# Mutating a minibinder against a PAS domain-containing protein

This site on a PAS domain-containing protein from Alphaproteobacteria posed a mixed chemical problem. Nonpolar side chains on helices and strands lay beside loops bearing histidines, charges and exposed backbone, so a binder had to cover greasy surface without stranding polar groups.

Target sequence: MLTPVSSRGPAPVDPDALGDDAIGQLARYWQELADAAGGVPLRSAFDPGRVRRLLPRLIVVEHLGDHDFRYRLLGTEVDHFTKARYTGRRTSEIAGHGYGNRIHALYMATLAAARPIGMTLPYVGTSSICSSVRQIAVPFRTGDEPDQIISLIEFELRQNLIPAMIPAEQRRLI

Starting minibinder, 68 residues: MASPISPLGERLLRLFQEAAAAPLPDEMELTGEQEELFRQAMASSKRDRDFALSVYGYLQNDDGNAAF

Predicted starting complex, target first:
Amino acid sequence: MLTPVSSRGPAPVDPDALGDDAIGQLARYWQELADAAGGVPLRSAFDPGRVRRLLPRLIVVEHLGDHDFRYRLLGTEVDHFTKARYTGRRTSEIAGHGYGNRIHALYMATLAAARPIGMTLPYVGTSSICSSVRQIAVPFRTGDEPDQIISLIEFELRQNLIPAMIPAEQRRLI
Amino acid sequence: MASPISPLGERLLRLFQEAAAAPLPDEMELTGEQEELFRQAMASSKRDRDFALSVYGYLQNDDGNAAF
């Protein structure tokens, strides 16, 4: 018996209620840092060595102010599923990522909530085998207010339709 | 040390959750309660104001529902 995946929209996440998968591991590590900090942890407190196996699926995002963000790092697995290289680019420079878009609102929600936010989104990149994106976003700070996000992305794969992917009927002889 | 989410921030988050859980209509009309929420948030902290603007932009932009 499986518990249904609950929400397509953004929702606060309780790290203690998550399983032992990658999303849960990141959420609990963040909670450890937040407990030690008494609030949103400093970005410098994040130790990649504690989450080494998650790194290929991480995204690091910086809030620039003025309703813009910059992607600072995309893990190698994330790069595989994106339409282009996002590292170093601002969300305002990427179609579907700037002001007025769901992903932008997710990042702002994470900073505003000052706690982990989870969401499931449709996949709209170039891969034909990916159907949806599950993610968690966790906030950090460099100054007095939350201004950094680390997100972990899980790309959900659709069933392989082998007959549809084989060009077996290019030409028919009767 | 960063402050926890404000009461207005909590209301904005719930609005975002509800709006994102279903397809947006062709024309999005705000309720009087939603209009008052945005008015209050715009008169609040920079953090609340910035979040409110982001949620408002999402609600008004049907092209903005593209995923990652």
């Amino acid at each position: 018996m499986l518990t249904p995946v609950s929400s397509r929209g953004p929702a606060p996440v309780d790290p203690d209620a998550l399983g032992d998968d990658a999303i849960g591991q990141l959420a609990r590590y963040w909670q450890e840092l937040a407990d030690a900090a008494g609030g949103v942890p400093l970005r410098s407190a994040f130790d990649p060595g504690r989450v080494r196996r998650l790194l290929p699926r991480l995204i690091v995002v910086e809030h620039l102010g003025d309703h813009d963000f910059r992607y600072r790092l995309l893990g190698t697995e994330v790069d595989h599923f994106t339409k282009a290289r996002y590292t170093g680019r601002r969300t305002s420079e990427i179609a579907g990522h700037g002001y007025g878009n769901r992903i932008h609102a997710l990042y702002m929600a994470t900073l505003a909530a000052a706690r982990p936010i989870g969401m499931t989104l449709p996949y709209v990149g170039t891969s034909s085998i990916c159907s949806s994106v599950r993610q968690i976003a966790v906030p950090f700070r460099t100054g007095d207010e939350p201004d950094q996000i680390i997100s972990l992305i899980e790309f959900e794969l659709r069933q392989n339709l082998i007959p549809a992917m084989i060009p077996a009927e290019q030409r028919r002889l009767i | 040390m960063a402050s926890p989410i404000s009461p207005l921030g909590e209301r904005l988050l719930r609005l975002f959750q509800e709006a994102a859980a279903a397809p947006l209509p062709d024309e999005m009309e705000l309720t009087g309660e939603q209009e008052e929420l945005f008015r209050q948030a715009m008169a609040s902290s920079k953090r609340d104001r910035d979040f409110a603007l982001s949620v408002y932009g999402y609600l008004q932009n049907d092209d903005g529902n593209a995923a990652f």

Every structure here was predicted, and every binding outcome was inferred from those models rather than measured.

## Round 1: F16T/D50N/F68N

F16T/D50N/F68N sent computed binding sharply down, and the start remained the running best. Binder Phe16 had covered target Pro10, Ala105, Leu106 and Ala109, while Asp50 met target His67 and Met108. The binder's terminal Phe68 had filled a pocket including target Ile59, Val78 and Thr82. The variant could not be placed reliably; replacing two aromatic rings with small polar groups probably removed too much packing.

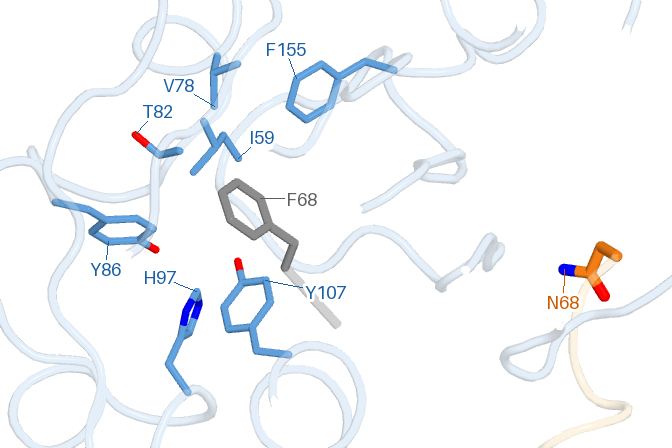
F68N on the earlier pose near target Ile59, Val78 and Thr82, with the old side chain gray, the new one orange and target residues blue. The close-ups each come from a single predicted structure, whose polar contacts are dashed; the discussion ignores those that don't recur across predictions.

## Round 2: A66R

A66R left computed binding about level and was not kept. In the binder's tail, Ala66 had touched target Gly96. Arginine also reached target Val124 but approached target Lys83, so charge repulsion may have offset the added packing.

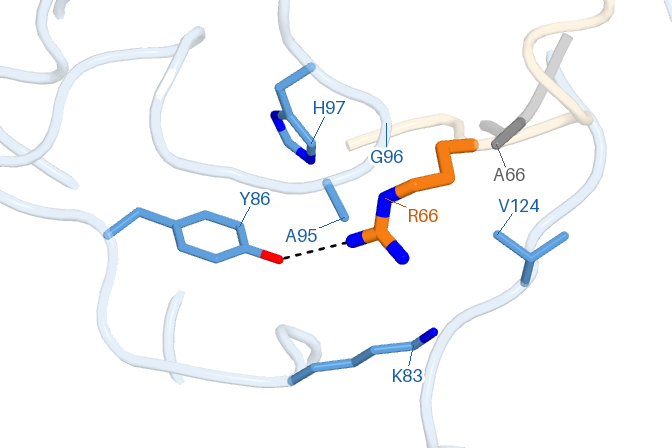
A66R near target Lys83, Gly96 and Val124.

## Round 3: L53E/S54A/A66R

L53E/S54A/A66R far outperformed the start in silico and became the running best. On binder helix 3, Glu53 replaced leucine's packing against target His67 with a hydrogen bond and kept the backbone bond to target Tyr99. Ala54 gave up serine's hydrogen bond to target His104 but stayed against target Met108. Binder Arg66 had no lasting partner, and Arg47 lost its bond to the target Leu111 backbone.

Since A66R alone had been neutral, the helix mutations were the likelier source of the gain. A carboxylate suits a histidine neighbor and alanine favors a helix, but neither mutation was isolated.

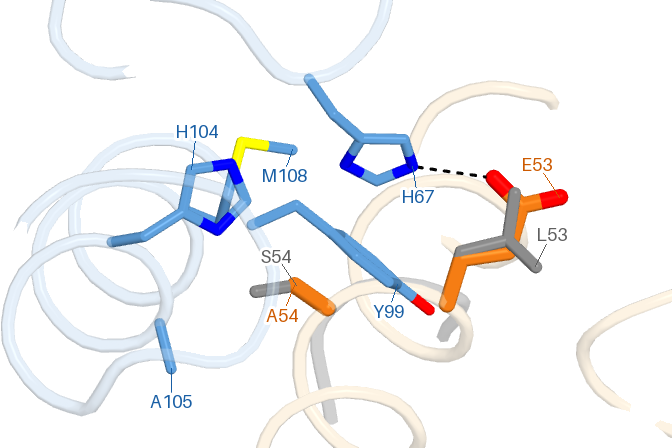
L53E and S54A near target His67, Tyr99, His104 and Met108.

## Round 4: D63F

D63F was expected to reduce affinity and was dropped. Neither aspartate nor phenylalanine at this binder loop position made steady contact with the target, so the contacts did not explain the loss.

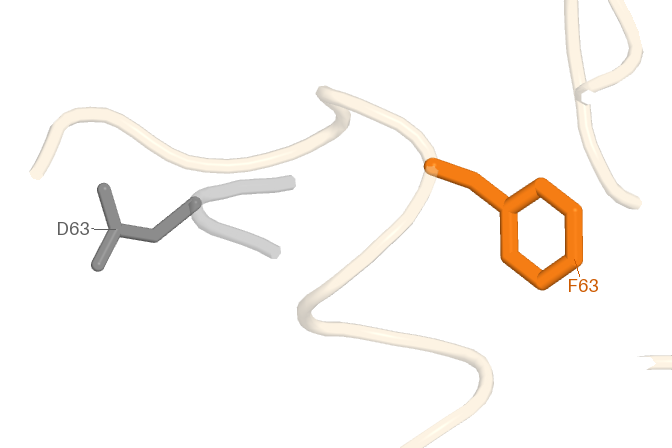
D63F, with the old binder laid onto the new pose and no target residue close enough to draw.

## Round 5: F16L

With F16L, computed binding went up, giving a new running best. On binder helix 1, leucine retained target Pro10 and Ala105 but no longer reached Leu106 or Ala109. The smaller side chain may have fitted more comfortably, although the contacts alone did not account for the gain.

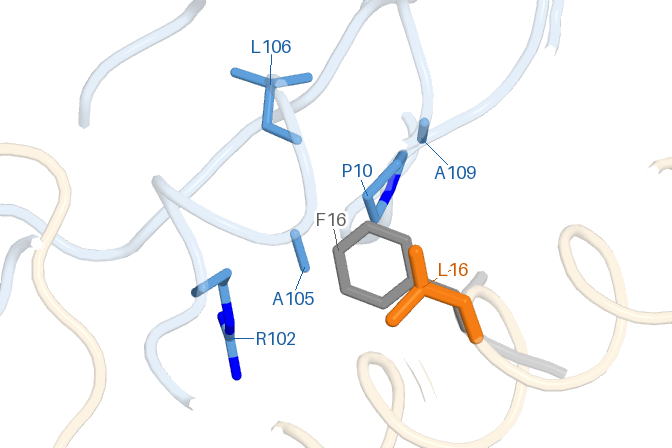
F16L near target Pro10, Ala105, Leu106 and Ala109.

## Round 6: A2M

A2M underperformed the running best in silico and was set aside. Methionine still lay against target Val40 and Pro146, but alanine's backbone hydrogen bond to target Asp144 disappeared, as did the salt bridge from binder Arg47 to target Glu145. The longer side chain may have disturbed the fit against this acidic loop.

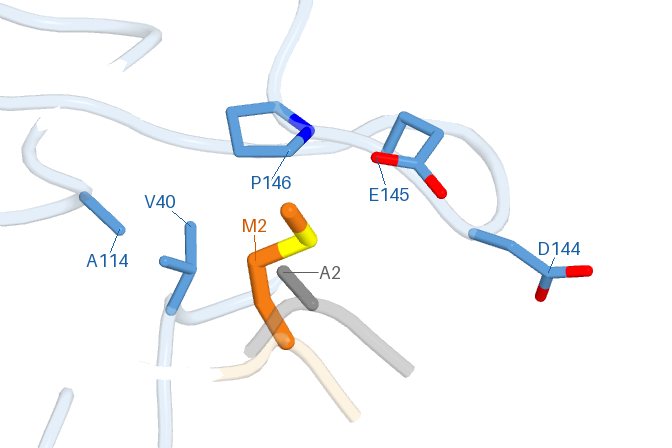
A2M near target Val40, Asp144, Glu145 and Pro146.

## Round 7: N65A

N65A made no appreciable difference to predicted affinity, and the running best stood. Binder Asn65 had only grazed target Asn101 and Arg102, and alanine made no steady contact, suggesting there had been little to lose.

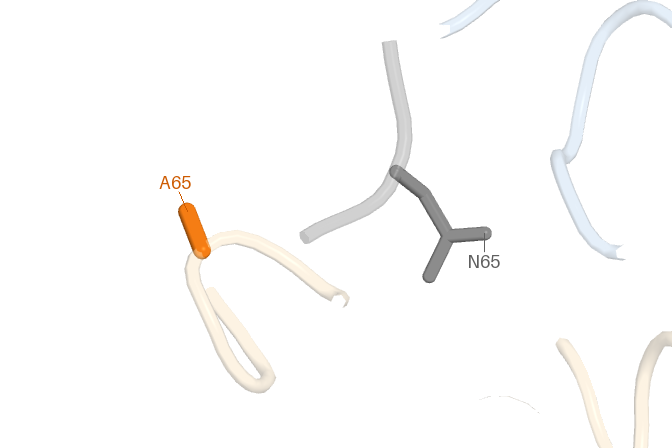
N65A, with the old binder laid onto the new pose and no target residue close enough to draw.

## Round 8: L16F/D62P/D63N

L16F/D62P/D63N was expected to enhance affinity, and all three mutations were carried forward. Restored binder Phe16 regained target Leu106 and Ala109 and added Arg102. In the binder's tail, Pro62 stayed clear of the target, as both aspartates had, while Asn63 brushed target Asn101. Elsewhere, packing spread to target Gly9, Gly38 and Ile117, while contact with target Ala11 and hydrogen bonds from binder Ala2 and Tyr58 were lost.

Leucine had beaten phenylalanine in round 5, so the ring could not simply take the credit. A stiffer, less negative tail may have contributed.

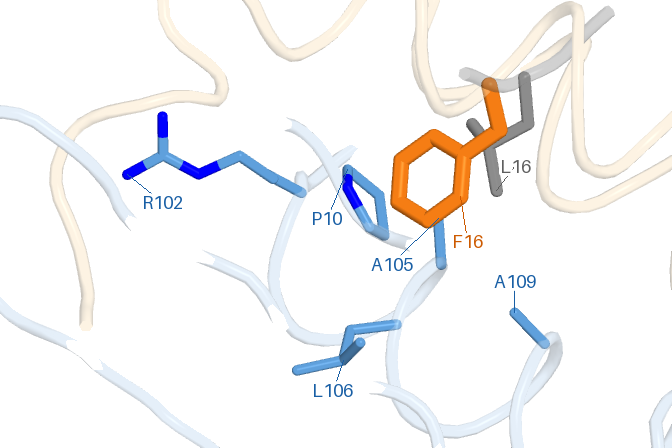
L16F near target Pro10, Arg102, Leu106 and Ala109.

## Round 9: F51M/R66M/F68V

Computed binding fell steeply with F51M/R66M/F68V, which was discarded. Binder Phe51 had covered target Met108, Ala109 and Ala112, Arg66 had skimmed target Val124, and Phe68 had occupied the pocket. No dependable pose emerged. Losing the two rings seemed the likeliest cause, though their effects could not be separated.

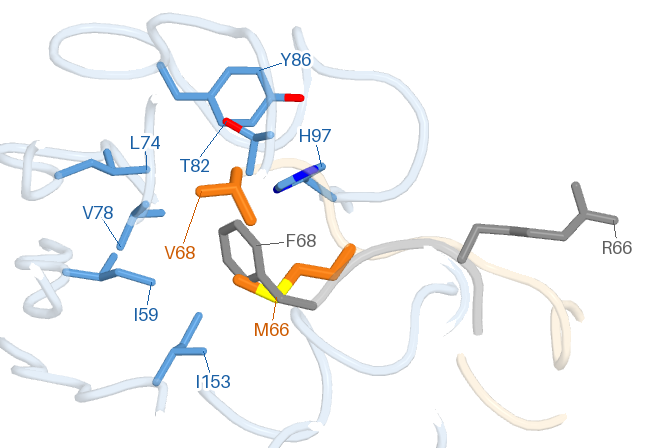
F68V and R66M on the earlier pose, with target Ile59, Val78, His97 and Ile153.

## Round 10: F16I/Q17I/G57T

F16I/Q17I/G57T badly underperformed in silico, leaving the running best unchanged. Binder Ile16 only grazed target Pro10 and Ala105, where phenylalanine had packed broadly. Position 17 shifted from target Gly9 and Pro10 to Ala11 and Pro12. On binder helix 3, Thr57 turned glycine's faint contact with target Tyr99 into packing and a hydrogen bond.

Even a new salt bridge from binder Glu10 to target Arg115 did not compensate. The β-branched replacements may have fitted poorly in these helices.

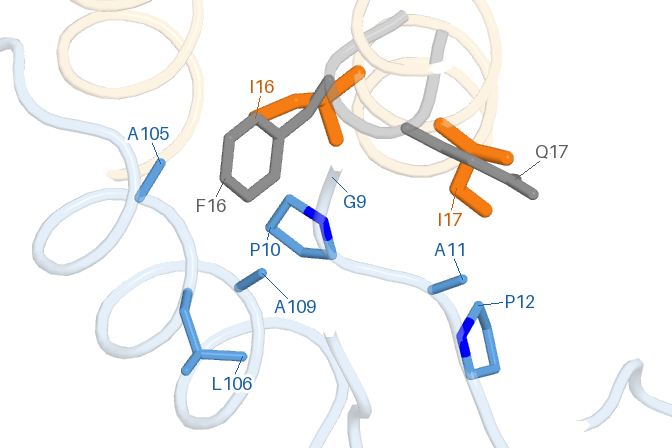
F16I and Q17I near target Pro10, Ala11, Pro12 and Ala105.

## Round 11: S3K/E29P/A67P

S3K/E29P/A67P lowered computed binding and was not retained. Binder position 3 still only brushed target Ala114, and position 29 remained off the interface. Pro67 met target Val124, whereas alanine had touched target His97 and made a backbone hydrogen bond to Arg102. Binder Phe68 also lost its backbone bond to target Gln135. Proline, rigid and lacking an amide hydrogen, plausibly distorted the tail.

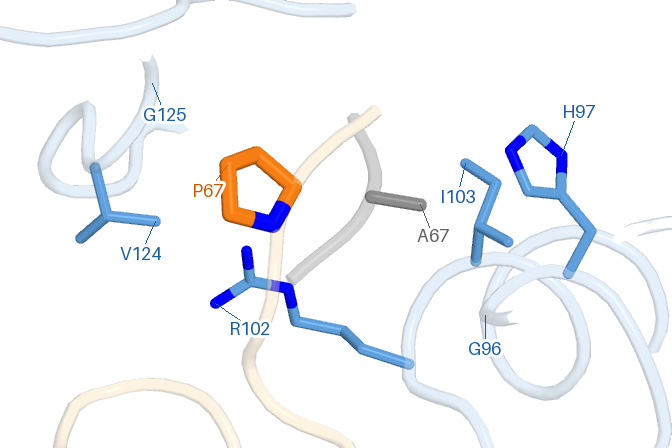
A67P near target His97, Arg102 and Val124.

## Round 12: M1I/Y58R/F68L

M1I/Y58R/F68L was expected to reduce affinity greatly and was rejected. Binder Met1 had rested on target Gly38 and Gly39, Tyr58 on target Arg102, and Phe68 in the pocket. The variant's placement was too uncertain to read contacts. Arginine beside target Arg102 and a smaller pocket residue were both possible liabilities.

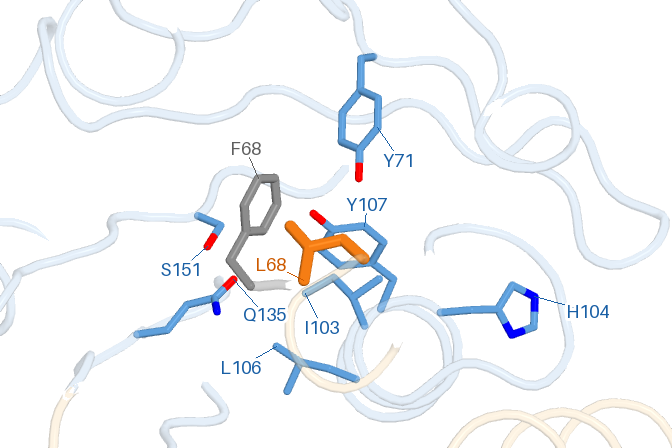
F68L on the earlier pose, with target Tyr71, Ile103, Tyr107 and Gln135.

## Round 13: L13W/D50H/N61P

With L13W/D50H/N61P, computed binding dropped far below the running best, which stood. The binder adopted a different pose. Its Trp13 kept target Pro12 but exchanged Ile117 for Ala113 and Arg115, and its His50 packed against target Met108, which aspartate had only grazed. Binder Pro61 lost asparagine's hydrogen bonds to target Gly100 and Asn101 and merely brushed Arg8. Added bulk or the missing bonds could have driven the shift.

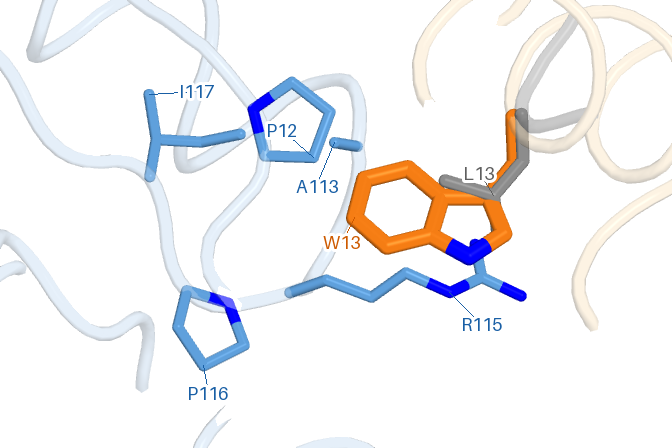
L13W, with the old binder laid onto the new pose, near target Pro12, Ala113 and Arg115.

## Round 14: A2I/R47K/A54I

A2I/R47K/A54I underperformed by a wide margin in silico and was dropped. The pose changed here too. Binder Ile2 left target Val40 and Pro146, and Lys47 traded arginine's hydrogen bond to the target Ala112 backbone for a salt bridge with target Glu145. Binder Ile54 reached target Ala109 as well as Met108. Isoleucine may have been too bulky where alanine had allowed close approach.

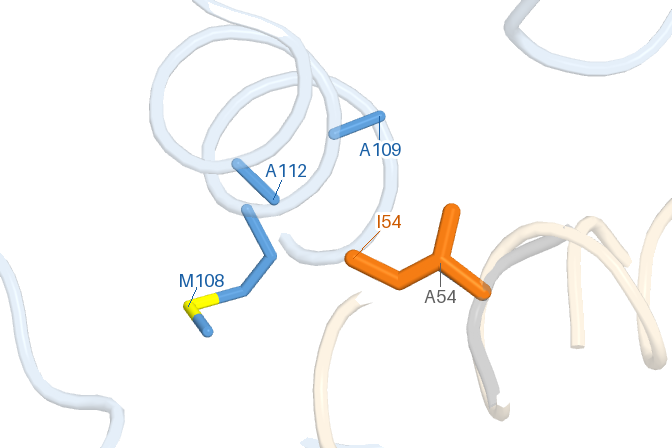
A54I, with the old binder laid onto the new pose, near target Met108, Ala109 and Ala112.

## Round 15: F68I

F68I brought computed binding down and was not kept. Binder Phe68 had nestled among target Ile59, Val78, Thr82, His97, Ile103 and Ile153, with a backbone hydrogen bond to Gln135. Isoleucine held no steady contact, and binder Met1 and Ala67 also lost packing. This single mutation suggested that the pocket needed the ring's reach and shape as well as its hydrophobicity.

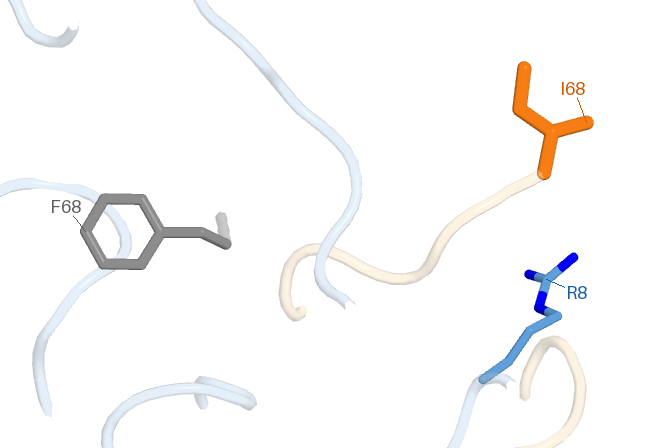
F68I, with the old binder laid onto the new pose and target Arg8 drawn.

## The overall best and what the target favors

The round 8 design was the overall best. It carried L53E/S54A/D62P/D63N/A66R, far outperformed the start in silico and had a confidently predicted interface.

Final sequence: MASPISPLGERLLRLFQEAAAAPLPDEMELTGEQEELFRQAMASSKRDRDFAEAVYGYLQNPNGNRAF

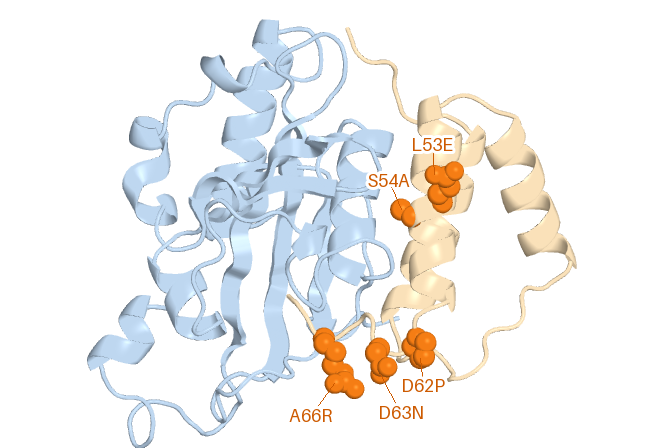
The final complex, with the target pale blue, the binder pale orange and side chains that differ from the start as orange spheres.

The predictions favored phenylalanine at binder position 68 for the target's pocket, and every variant lacking it fared worse. Against the target helix spanning Ala105 to Ala112, they favored leucine or phenylalanine at binder position 16 and, on evidence from combined mutations only, Phe51 and a small Ala54. Binder Ala2 suited the patch at target Val40 and Pro146.

Around that packing, the best model paired binder Glu53 with target His67, binder Arg47 with the target Ala112 backbone, and binder Asn61 with target Gly100 and Asn101, while the tail's backbone bonded to target Arg102.

The predictions disfavored methionine at binder position 2, phenylalanine at 63 and isoleucine at 68. Less certainly, because they came in groups, the mutations to avoid included β-branching at 16 or 54 and proline at 61 or 67, where the original residues made hydrogen bonds to the target.